# Shaping a minibinder for a Tsukamurella abortive infection protein-like domain

A helical methionine sits at the heart of this site, within a hydrophobic patch edged by polar and charged residues. It belongs to the target, the abortive infection protein-like C-terminal domain-containing protein of Tsukamurella pseudospumae. All structures and binding outcomes here are computed, and none comes from an experiment.

Target sequence: MLSRGNSAYRVRTDGTGLEFRTSPEAIRQFEATVDNAKDSVAGHLVEAWNAAYAIAPDPGKSVSESVKAIEAAYEQLISPKNALQTLGTMIRDITAGPQKWTFVLNDHTDADGVAMVVAMMNQVWKNQQRHATGPNPRTETVEEAQCALHLAGTLVQFASSGAFVKTQ

Starting 82-residue minibinder: RRRRDRRDRERLLRIARQLVTHWQAMLETGPGTDLLGILQLFLKQLAKLKIISEEIPNKVKTFREFREAYPEVFREVERLER

Predicted starting complex, target first:
Amino acid sequence: MLSRGNSAYRVRTDGTGLEFRTSPEAIRQFEATVDNAKDSVAGHLVEAWNAAYAIAPDPGKSVSESVKAIEAAYEQLISPKNALQTLGTMIRDITAGPQKWTFVLNDHTDADGVAMVVAMMNQVWKNQQRHATGPNPRTETVEEAQCALHLAGTLVQFASSGAFVKTQ
Amino acid sequence: RRRRDRRDRERLLRIARQLVTHWQAMLETGPGTDLLGILQLFLKQLAKLKIISEEIPNKVKTFREFREAYPEVFREVERLER
């Protein structure tokens, strides 16, 4: 096994069936996202992946780590002076002034691109909110955790690549 | 016609590949109403980037239609990266 730091090992630690449960290209894109992310974000993404794709999955941990990865990736971009920001407050801050943000998938699509980012964030956040409350909480399904993980990986890539930025 | 515009397009194509690749994974994990809205926005972004026809976002509205459209959309993104 050829190792480059810990990234390839972390993606393959649970091994059996993992590469066959999602496309090889999704694995490659996730590995690239992890490699390009700062250490705190990368750690959360790896934990989220391992929890979602383990032989004995832990979907709640996966969703929680996915939320933490997004928060770590966006904390300096959205409200860098707010030590108490959460994914929920980030969504609120973006939607309160969407013109302050730009998504660069086309120079005339800022509103649609920003709306896409918000919708992705909200999907992940809503799953965490539902499962964090109640005395007998419904745990996230494996499918919900895997969806949240792929949304989180994509959102992290947008932050690290500069696809989502503050309008100057 | 600026050199930055070409680099921005190359970056946007890599972003489009990210969207399409995780689209497949999300379709395999099961849909929600909010997920269909997200996938619709993915298609609109790809159409605005001129990777797919502008008609496709208007035609593809159900989870089944997204699954049926995916292979062609993925091939278009892959072709443009080469």

The binder meets the target through its first two helices. Each design mutates the parent, meaning the best binder so far. Mutated residues always belong to the binder, and the residues they contact belong to the target.

## Design 1

His22→Thr, in helix 1, replaces a residue hydrogen-bonded to target His150. In helix 2, Asp34→Glu alters a salt bridge to Lys126, and Leu41→Met a contact with Met116. This design is predicted to bind more tightly and becomes the parent.

Binder Thr22 and Gln18 now hydrogen-bond to target Thr154, Glu34 pairs with both Lys126 and Arg130, and Met41 covers Ala115, Met116 and Ala119. Longer reach and added hydrogen bonds plausibly help, though no single mutation can be credited.

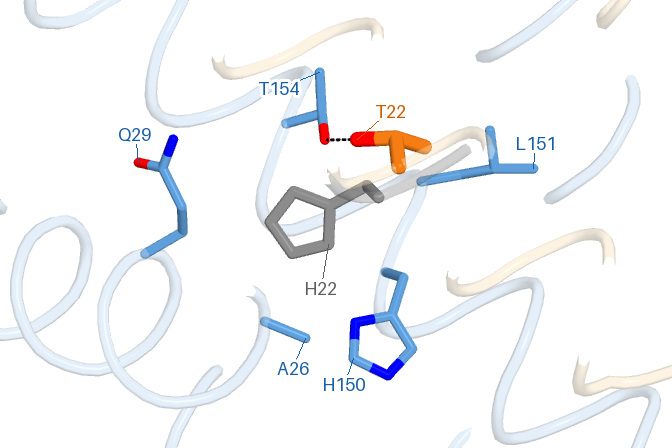
His22→Thr near target His150 and Thr154, with the old side chain gray, the new one orange and target residues blue. These views use one predicted model apiece and draw its polar contacts as dashes; the description keeps to bonds found in a majority of the models.

## Design 2

Arg14→Ala and Ala25→Pro change helix 1 residues resting on target Gln157 and His150, while Met41→Leu reverts the residue spanning Ala115, Met116 and Ala119. Modelling suggests poorer binding.

Ala14 and Pro25 only graze the target, and Leu41 misses Ala119. Lost packing and a proline straining the helix are both likely costs.

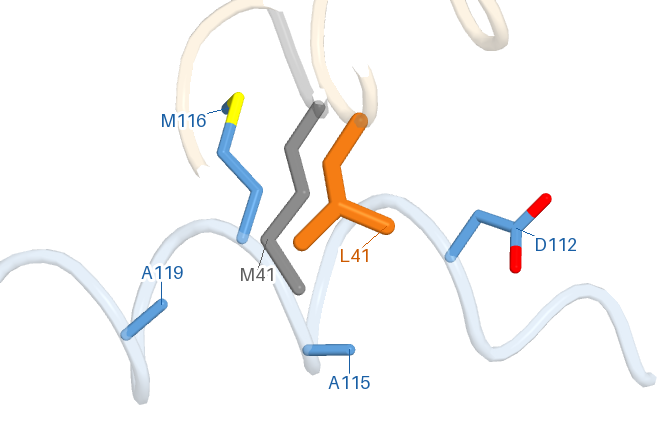
Met41→Leu beside target Ala115, Met116 and Ala119.

## Design 3

Thr29→Trp changes the helix 1 contact with target Glu143, Gln146 and Cys147. In helix 2, Leu35→Met lies against Gln123 and Cys147, and Gln45→His against Met116. The computed verdict is greatly reduced binding.

Met35 keeps its partners and His45 adds a hydrogen bond to Asp110, but Trp29 leaves Glu143 and Gln146 for Gln123, Asn127 and Glu144. Its ring may be too large for the original niche.

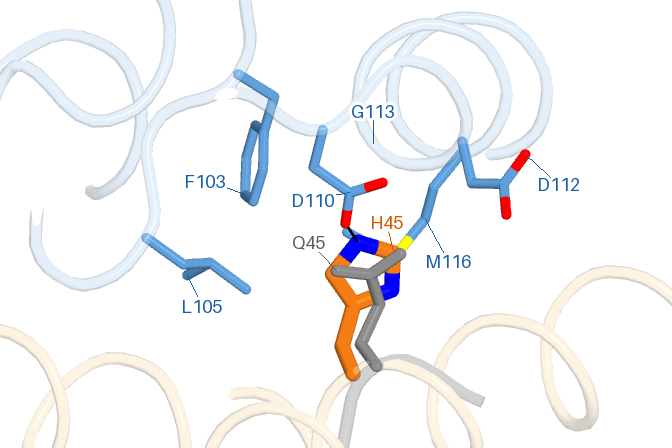
Gln45→His among target Phe103, Asp110 and Met116.

## Design 4

Leu12→Phe alters a helix 1 contact with target Leu105, and Phe42→Arg replaces the helix 2 ring lying on Met116 and Met120. The binder is predicted to hold far more loosely.

No reliable pose emerges. Burying a charge between methionines is a likely problem, although Phe12 may contribute.

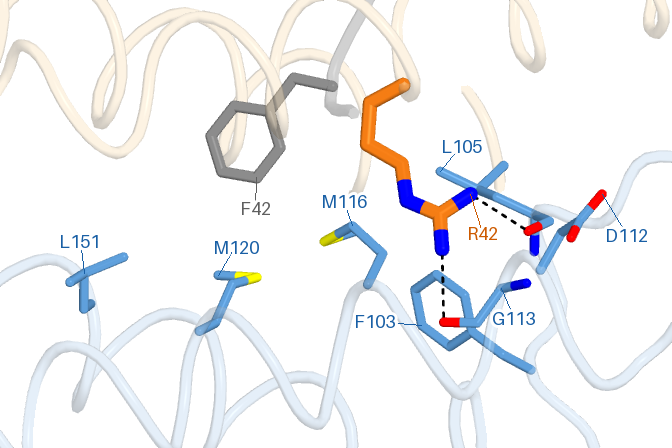
Phe42→Arg with target Met116, Met120 and Leu151.

## Design 5

Along helix 1, Arg14→Phe, Leu19→Phe and Thr22→Val replace residues that respectively touch target Gln157, touch Met116 and hydrogen-bond to Thr154. The calculation points to poorer binding.

Both phenylalanines keep the old partners, and Phe19 adds Phe158. Val22 leans on His150 but lacks a hydroxyl for Thr154, which may explain part of the loss.

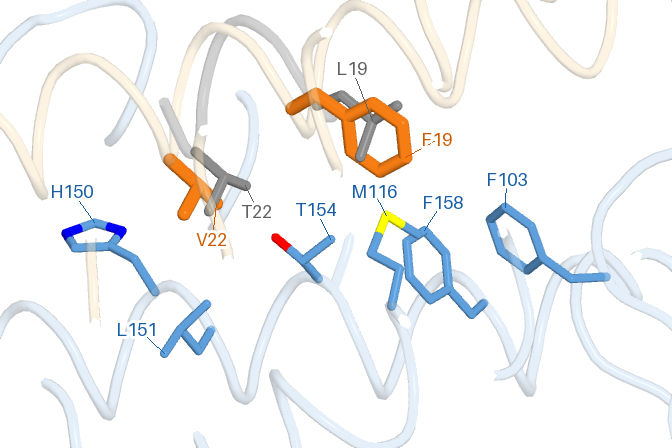
Leu19→Phe and Thr22→Val near target Met116, His150, Thr154 and Phe158.

## Design 6

Glu28→Thr changes a helix 1 contact with target Phe20. In helix 2, Ile38→Leu sits against Ala119, Met120 and Gln123, and Phe42→Arg against Met116 and Met120. The predicted verdict is sharply reduced binding.

The complex cannot be placed with confidence. Arg42 is shared with design 4, strengthening the suspicion that this greasy patch rejects charge.

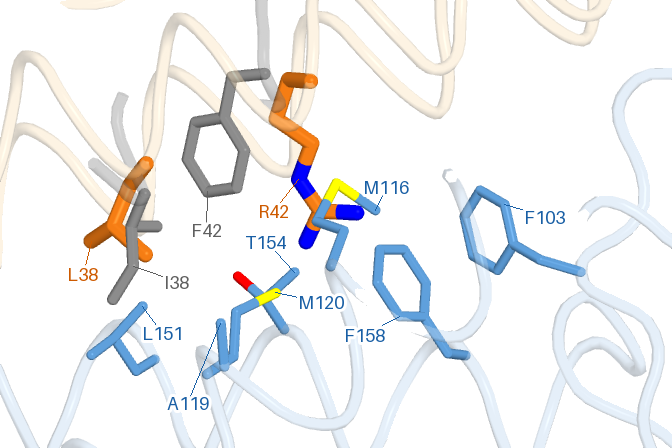
Phe42→Arg and Ile38→Leu, overlaid on the parent's pose, near target Met116, Ala119 and Met120.

## Design 7

Glu28→Asp shortens the side chain on target Phe20, and Lys48→Glu reverses a helix 2 charge paired with Asp110 and Asp112. This design is expected to bind more loosely.

Asp28 makes only glancing contact, and Glu48 sits close to Asp110. Repulsion probably replaces attraction at this acidic target loop.

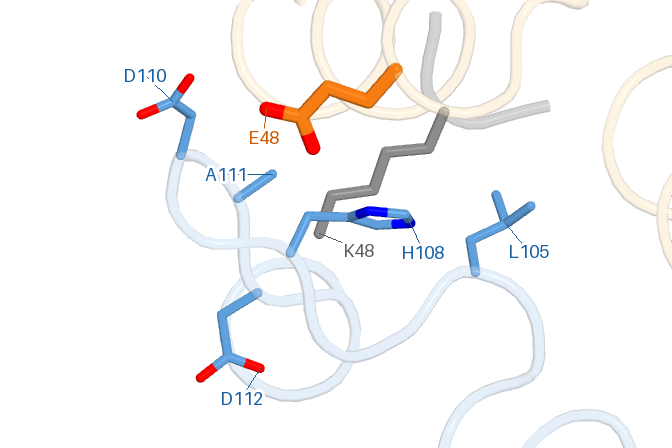
Lys48→Glu beside target Asp110 and Asp112.

## Design 8

Arg14→Gln changes the residue on target Gln157, and Thr29→Ile the one against Glu143, Gln146 and Cys147. Modelling suggests better binding, and both mutations join the parent.

Each keeps its partners. Elsewhere, binder Glu34 trades its Lys126 salt bridge for a hydrogen bond to Gln123, and binder Gln45 reaches Phe103. Isoleucine retains threonine's branching with more nonpolar surface, so it may fill the niche better, but its effect is not separated from that of Gln14.

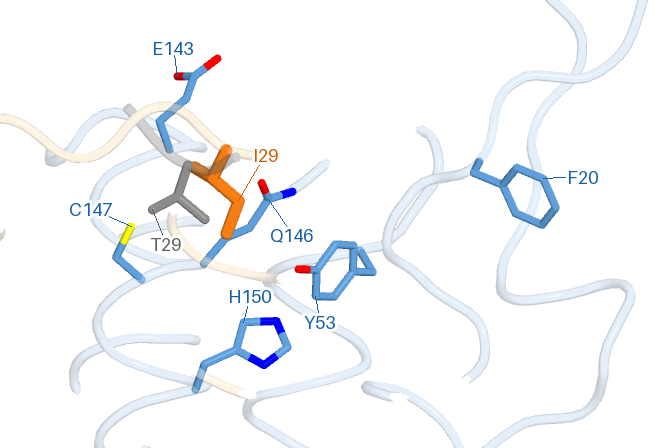
Thr29→Ile against target Glu143, Gln146 and Cys147.

## Design 9

Leu35→Ile alters packing against target Gln123 and Cys147, while Phe42→Tyr adds a hydroxyl to the ring on Met116 and Met120. The computed verdict is essentially unchanged binding, and the parent stays.

Ile35 shifts to Leu151, and Tyr42 keeps both methionines. Preserving an aromatic face seems to satisfy this patch.

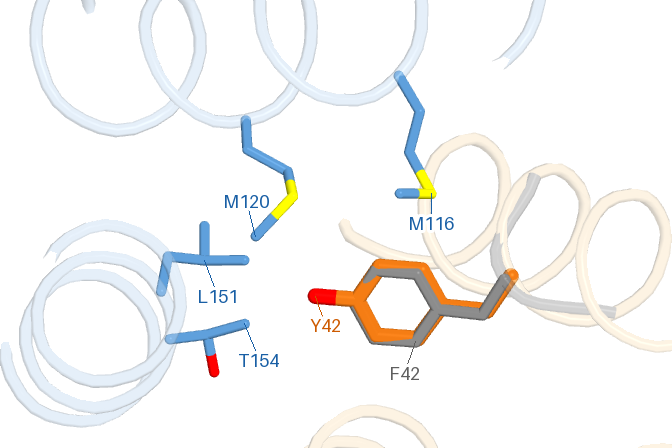
Phe42→Tyr beside target Met116 and Met120.

## Design 10

Thr22→Ile removes a hydroxyl bonded to target Gln29 and Thr154. Met26→Arg replaces helix 1 packing on Cys147 and Leu151, and Leu35→Val shortens the residue on Gln123 and Cys147. Predicted binding is far looser.

Without a trustworthy pose, new contacts are unknown. Lost hydrogen bonds and a charge on a nonpolar surface are reasonable suspects.

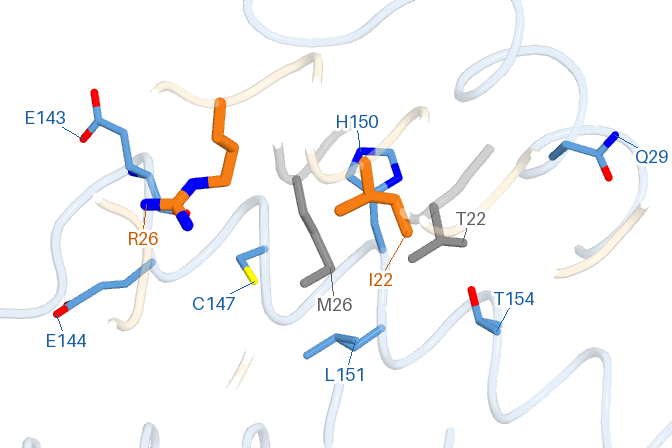
Thr22→Ile and Met26→Arg near target Cys147, Leu151 and Thr154.

## Design 11

Leu19→Lys changes a contact with target Met116, and Ile29→Ala trims the residue against Glu143, Gln146 and Cys147. Modelling suggests much poorer binding.

No dependable arrangement is found. Lysine probably brings charge into the hydrophobic centre, while alanine would leave its niche underfilled.

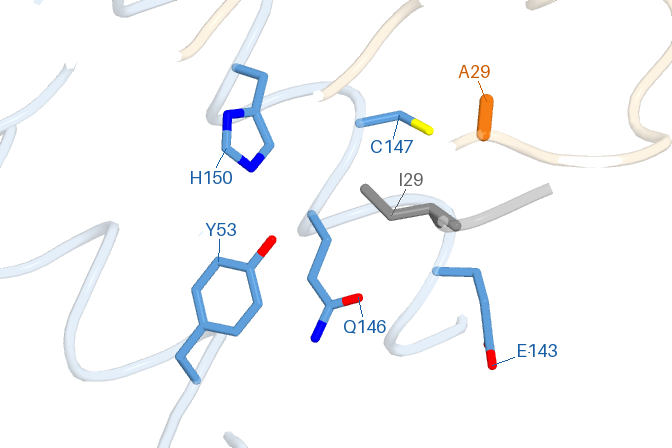
Ile29→Ala, overlaid on the parent's pose, near target Glu143, Gln146 and Cys147.

## Design 12

Gln24→Thr changes a helix 1 residue skimming target Ser23 and Glu25. Ile29→His alters packing on Glu143, Gln146 and Cys147, and Leu49→Gln a helix 2 contact with Val104. The predicted verdict is greatly reduced binding.

Thr24 has no lasting contact, His29 hydrogen-bonds to Tyr53 and Gln146, and Gln49 to the Leu105 backbone. Binder Gln18 loses its bond to Thr154. The new polar bonds apparently fail to repay the nonpolar packing they replace.

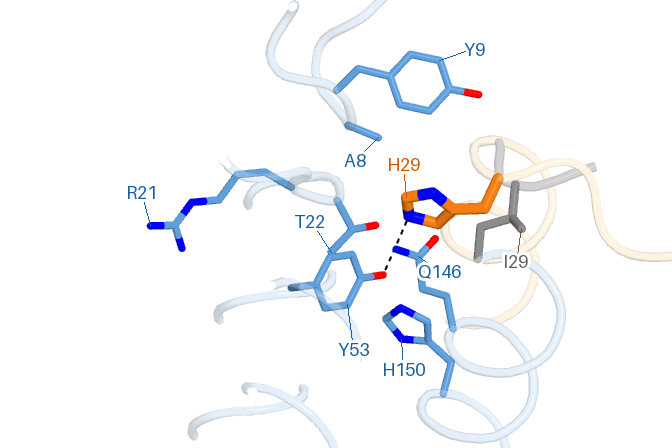
Ile29→His near target Tyr53 and Gln146.

## Design 13

Leu19→Val shortens the residue on target Met116, and Ile29→Met removes the branching against Glu143, Gln146 and Cys147. The design is expected to bind far more loosely.

Val19 merely brushes Thr154, and Met29 retains only Gln146. Binder Gln18 and Thr22 both lose their hydrogen bonds to Thr154, suggesting that nonpolar fit helps position the polar contacts.

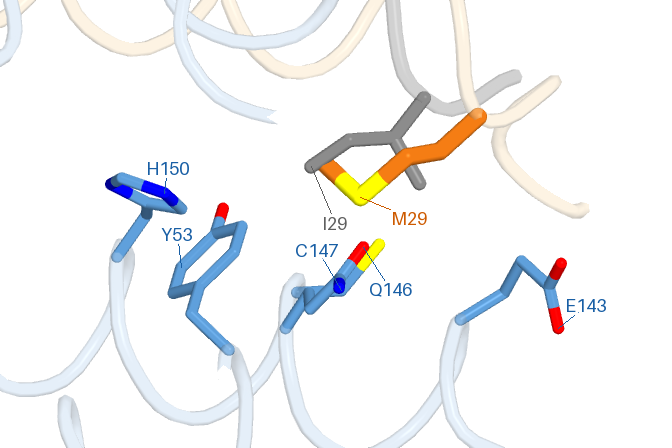
Ile29→Met near target Glu143, Gln146 and Cys147.

## Design 14

Ala25→Lys enlarges the residue on target His150, and Glu28→Asp shortens one hydrogen-bonded to the Ser23 backbone. The calculation indicates much poorer binding.

Lys25 still meets His150, but Asp28 has no stable partner, and binder Glu34 loses Gln123 and Arg130. Lysine may crowd a close approach, while aspartate seems too short.

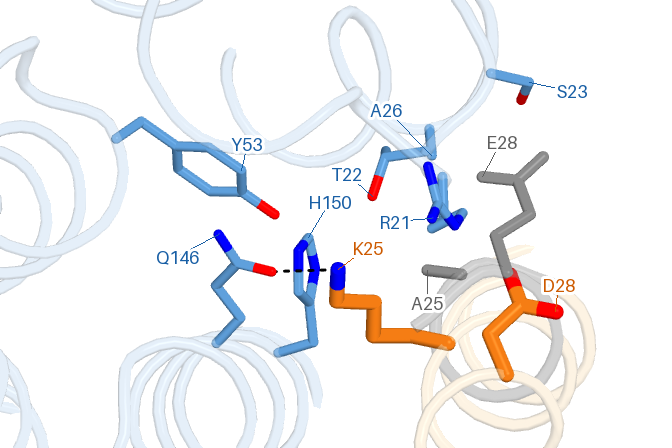
Ala25→Lys and Glu28→Asp near target Ser23 and His150.

## Design 15

In helix 1, Arg17→Lys changes a residue grazing target Gln29, Gln18→Glu one bonded to Thr154 and packed against Gln29 and Gln157, and Leu19→Lys one on Met116. The computed verdict is steeply reduced binding.

Lys17 makes no persistent contact, Glu18 loses Thr154, and Lys19 moves to Phe158. The new charges at 18 and 19 are probably costly to bury.

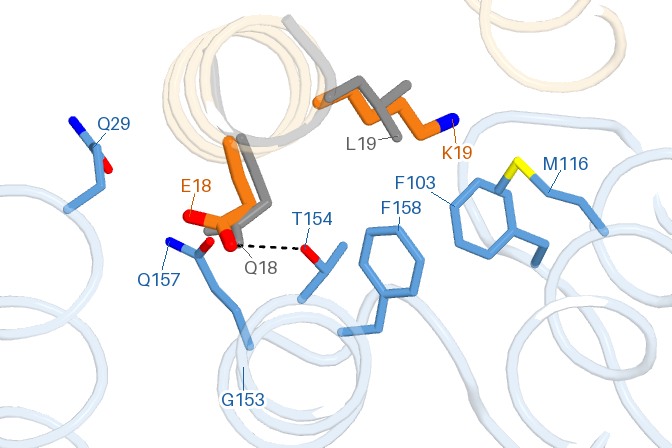
Gln18→Glu and Leu19→Lys near target Met116, Thr154 and Phe158.

## Design 16

Ile15→Met alters helix 1 packing on target Val104 and Ala163, and Thr21→Pro its packing on Glu25, Ala26 and Gln29. The binder is predicted to hold much more loosely.

Met15 adds Phe103 and Phe158, but Pro21 loses Ala26, and binder Gln18 leaves Thr154. Proline may distort the helix enough to outweigh the added packing.

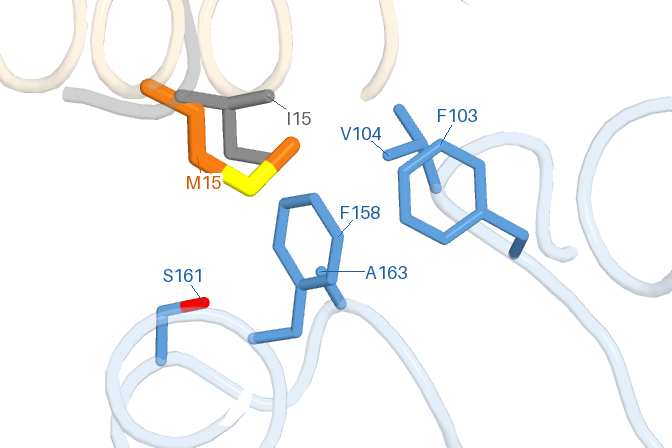
Ile15→Met among target Phe103, Val104, Phe158 and Ala163.

## Design 17

Leu19→Met changes the contact with target Met116, Ile29→Val the packing on Glu143, Gln146 and Cys147, and Lys48→Glu the salt bridges to Asp110 and Asp112. Modelling suggests far poorer binding.

There is no convincing pose, so contacts cannot explain the result. Charge repulsion, as proposed for design 7, may compound a looser nonpolar fit.

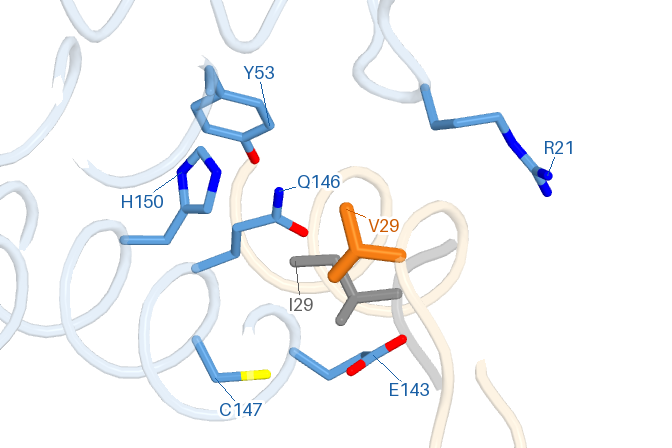
Ile29→Val near target Glu143, Gln146 and Cys147.

## The resulting binder

Design 8 is the best overall and is predicted to bind far better than the start. It carries Arg14→Gln, His22→Thr, Thr29→Ile, Asp34→Glu and Leu41→Met.

Final sequence: RRRRDRRDRERLLQIARQLVTTWQAMLEIGPGTELLGILQMFLKQLAKLKIISEEIPNKVKTFREFREAYPEVFREVERLER

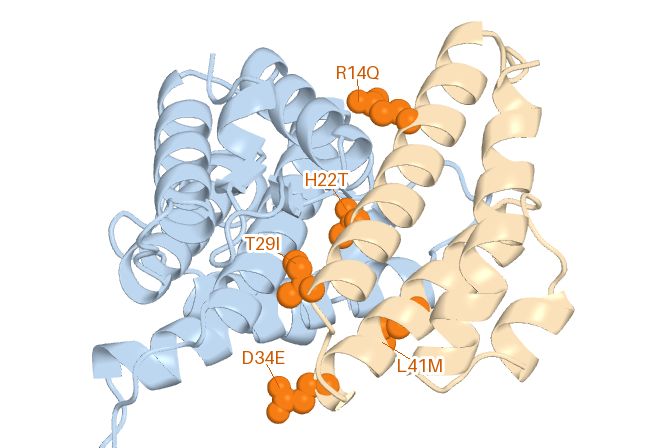
The final complex, with the target pale blue, the binder pale orange and side chains that differ from the start as orange spheres.

## What this target wants

The predictions favor a nonpolar centre, with binder Leu19, Ile38, Met41 and an aromatic residue at 42 covering the patch around target Met116 and Met120. Beside it, binder Met26, Leu35 and branched Ile29 surround target Cys147, while small Ala25 fits against His150.

They also favor neutral hydrogen-bonding groups at binder 18 and 22 for target Thr154, glutamates at 28 and 34 to reach the Ser23 backbone and Arg130, and lysine at 48 for Asp110 and Asp112.

The modelled losses argue against positive charge at binder 19, 26 or 42, an acid at 48, proline within helix 1, and replacing Ile29 with a much larger, smaller or more flexible residue. Because every design combines mutations, these preferences remain inferences.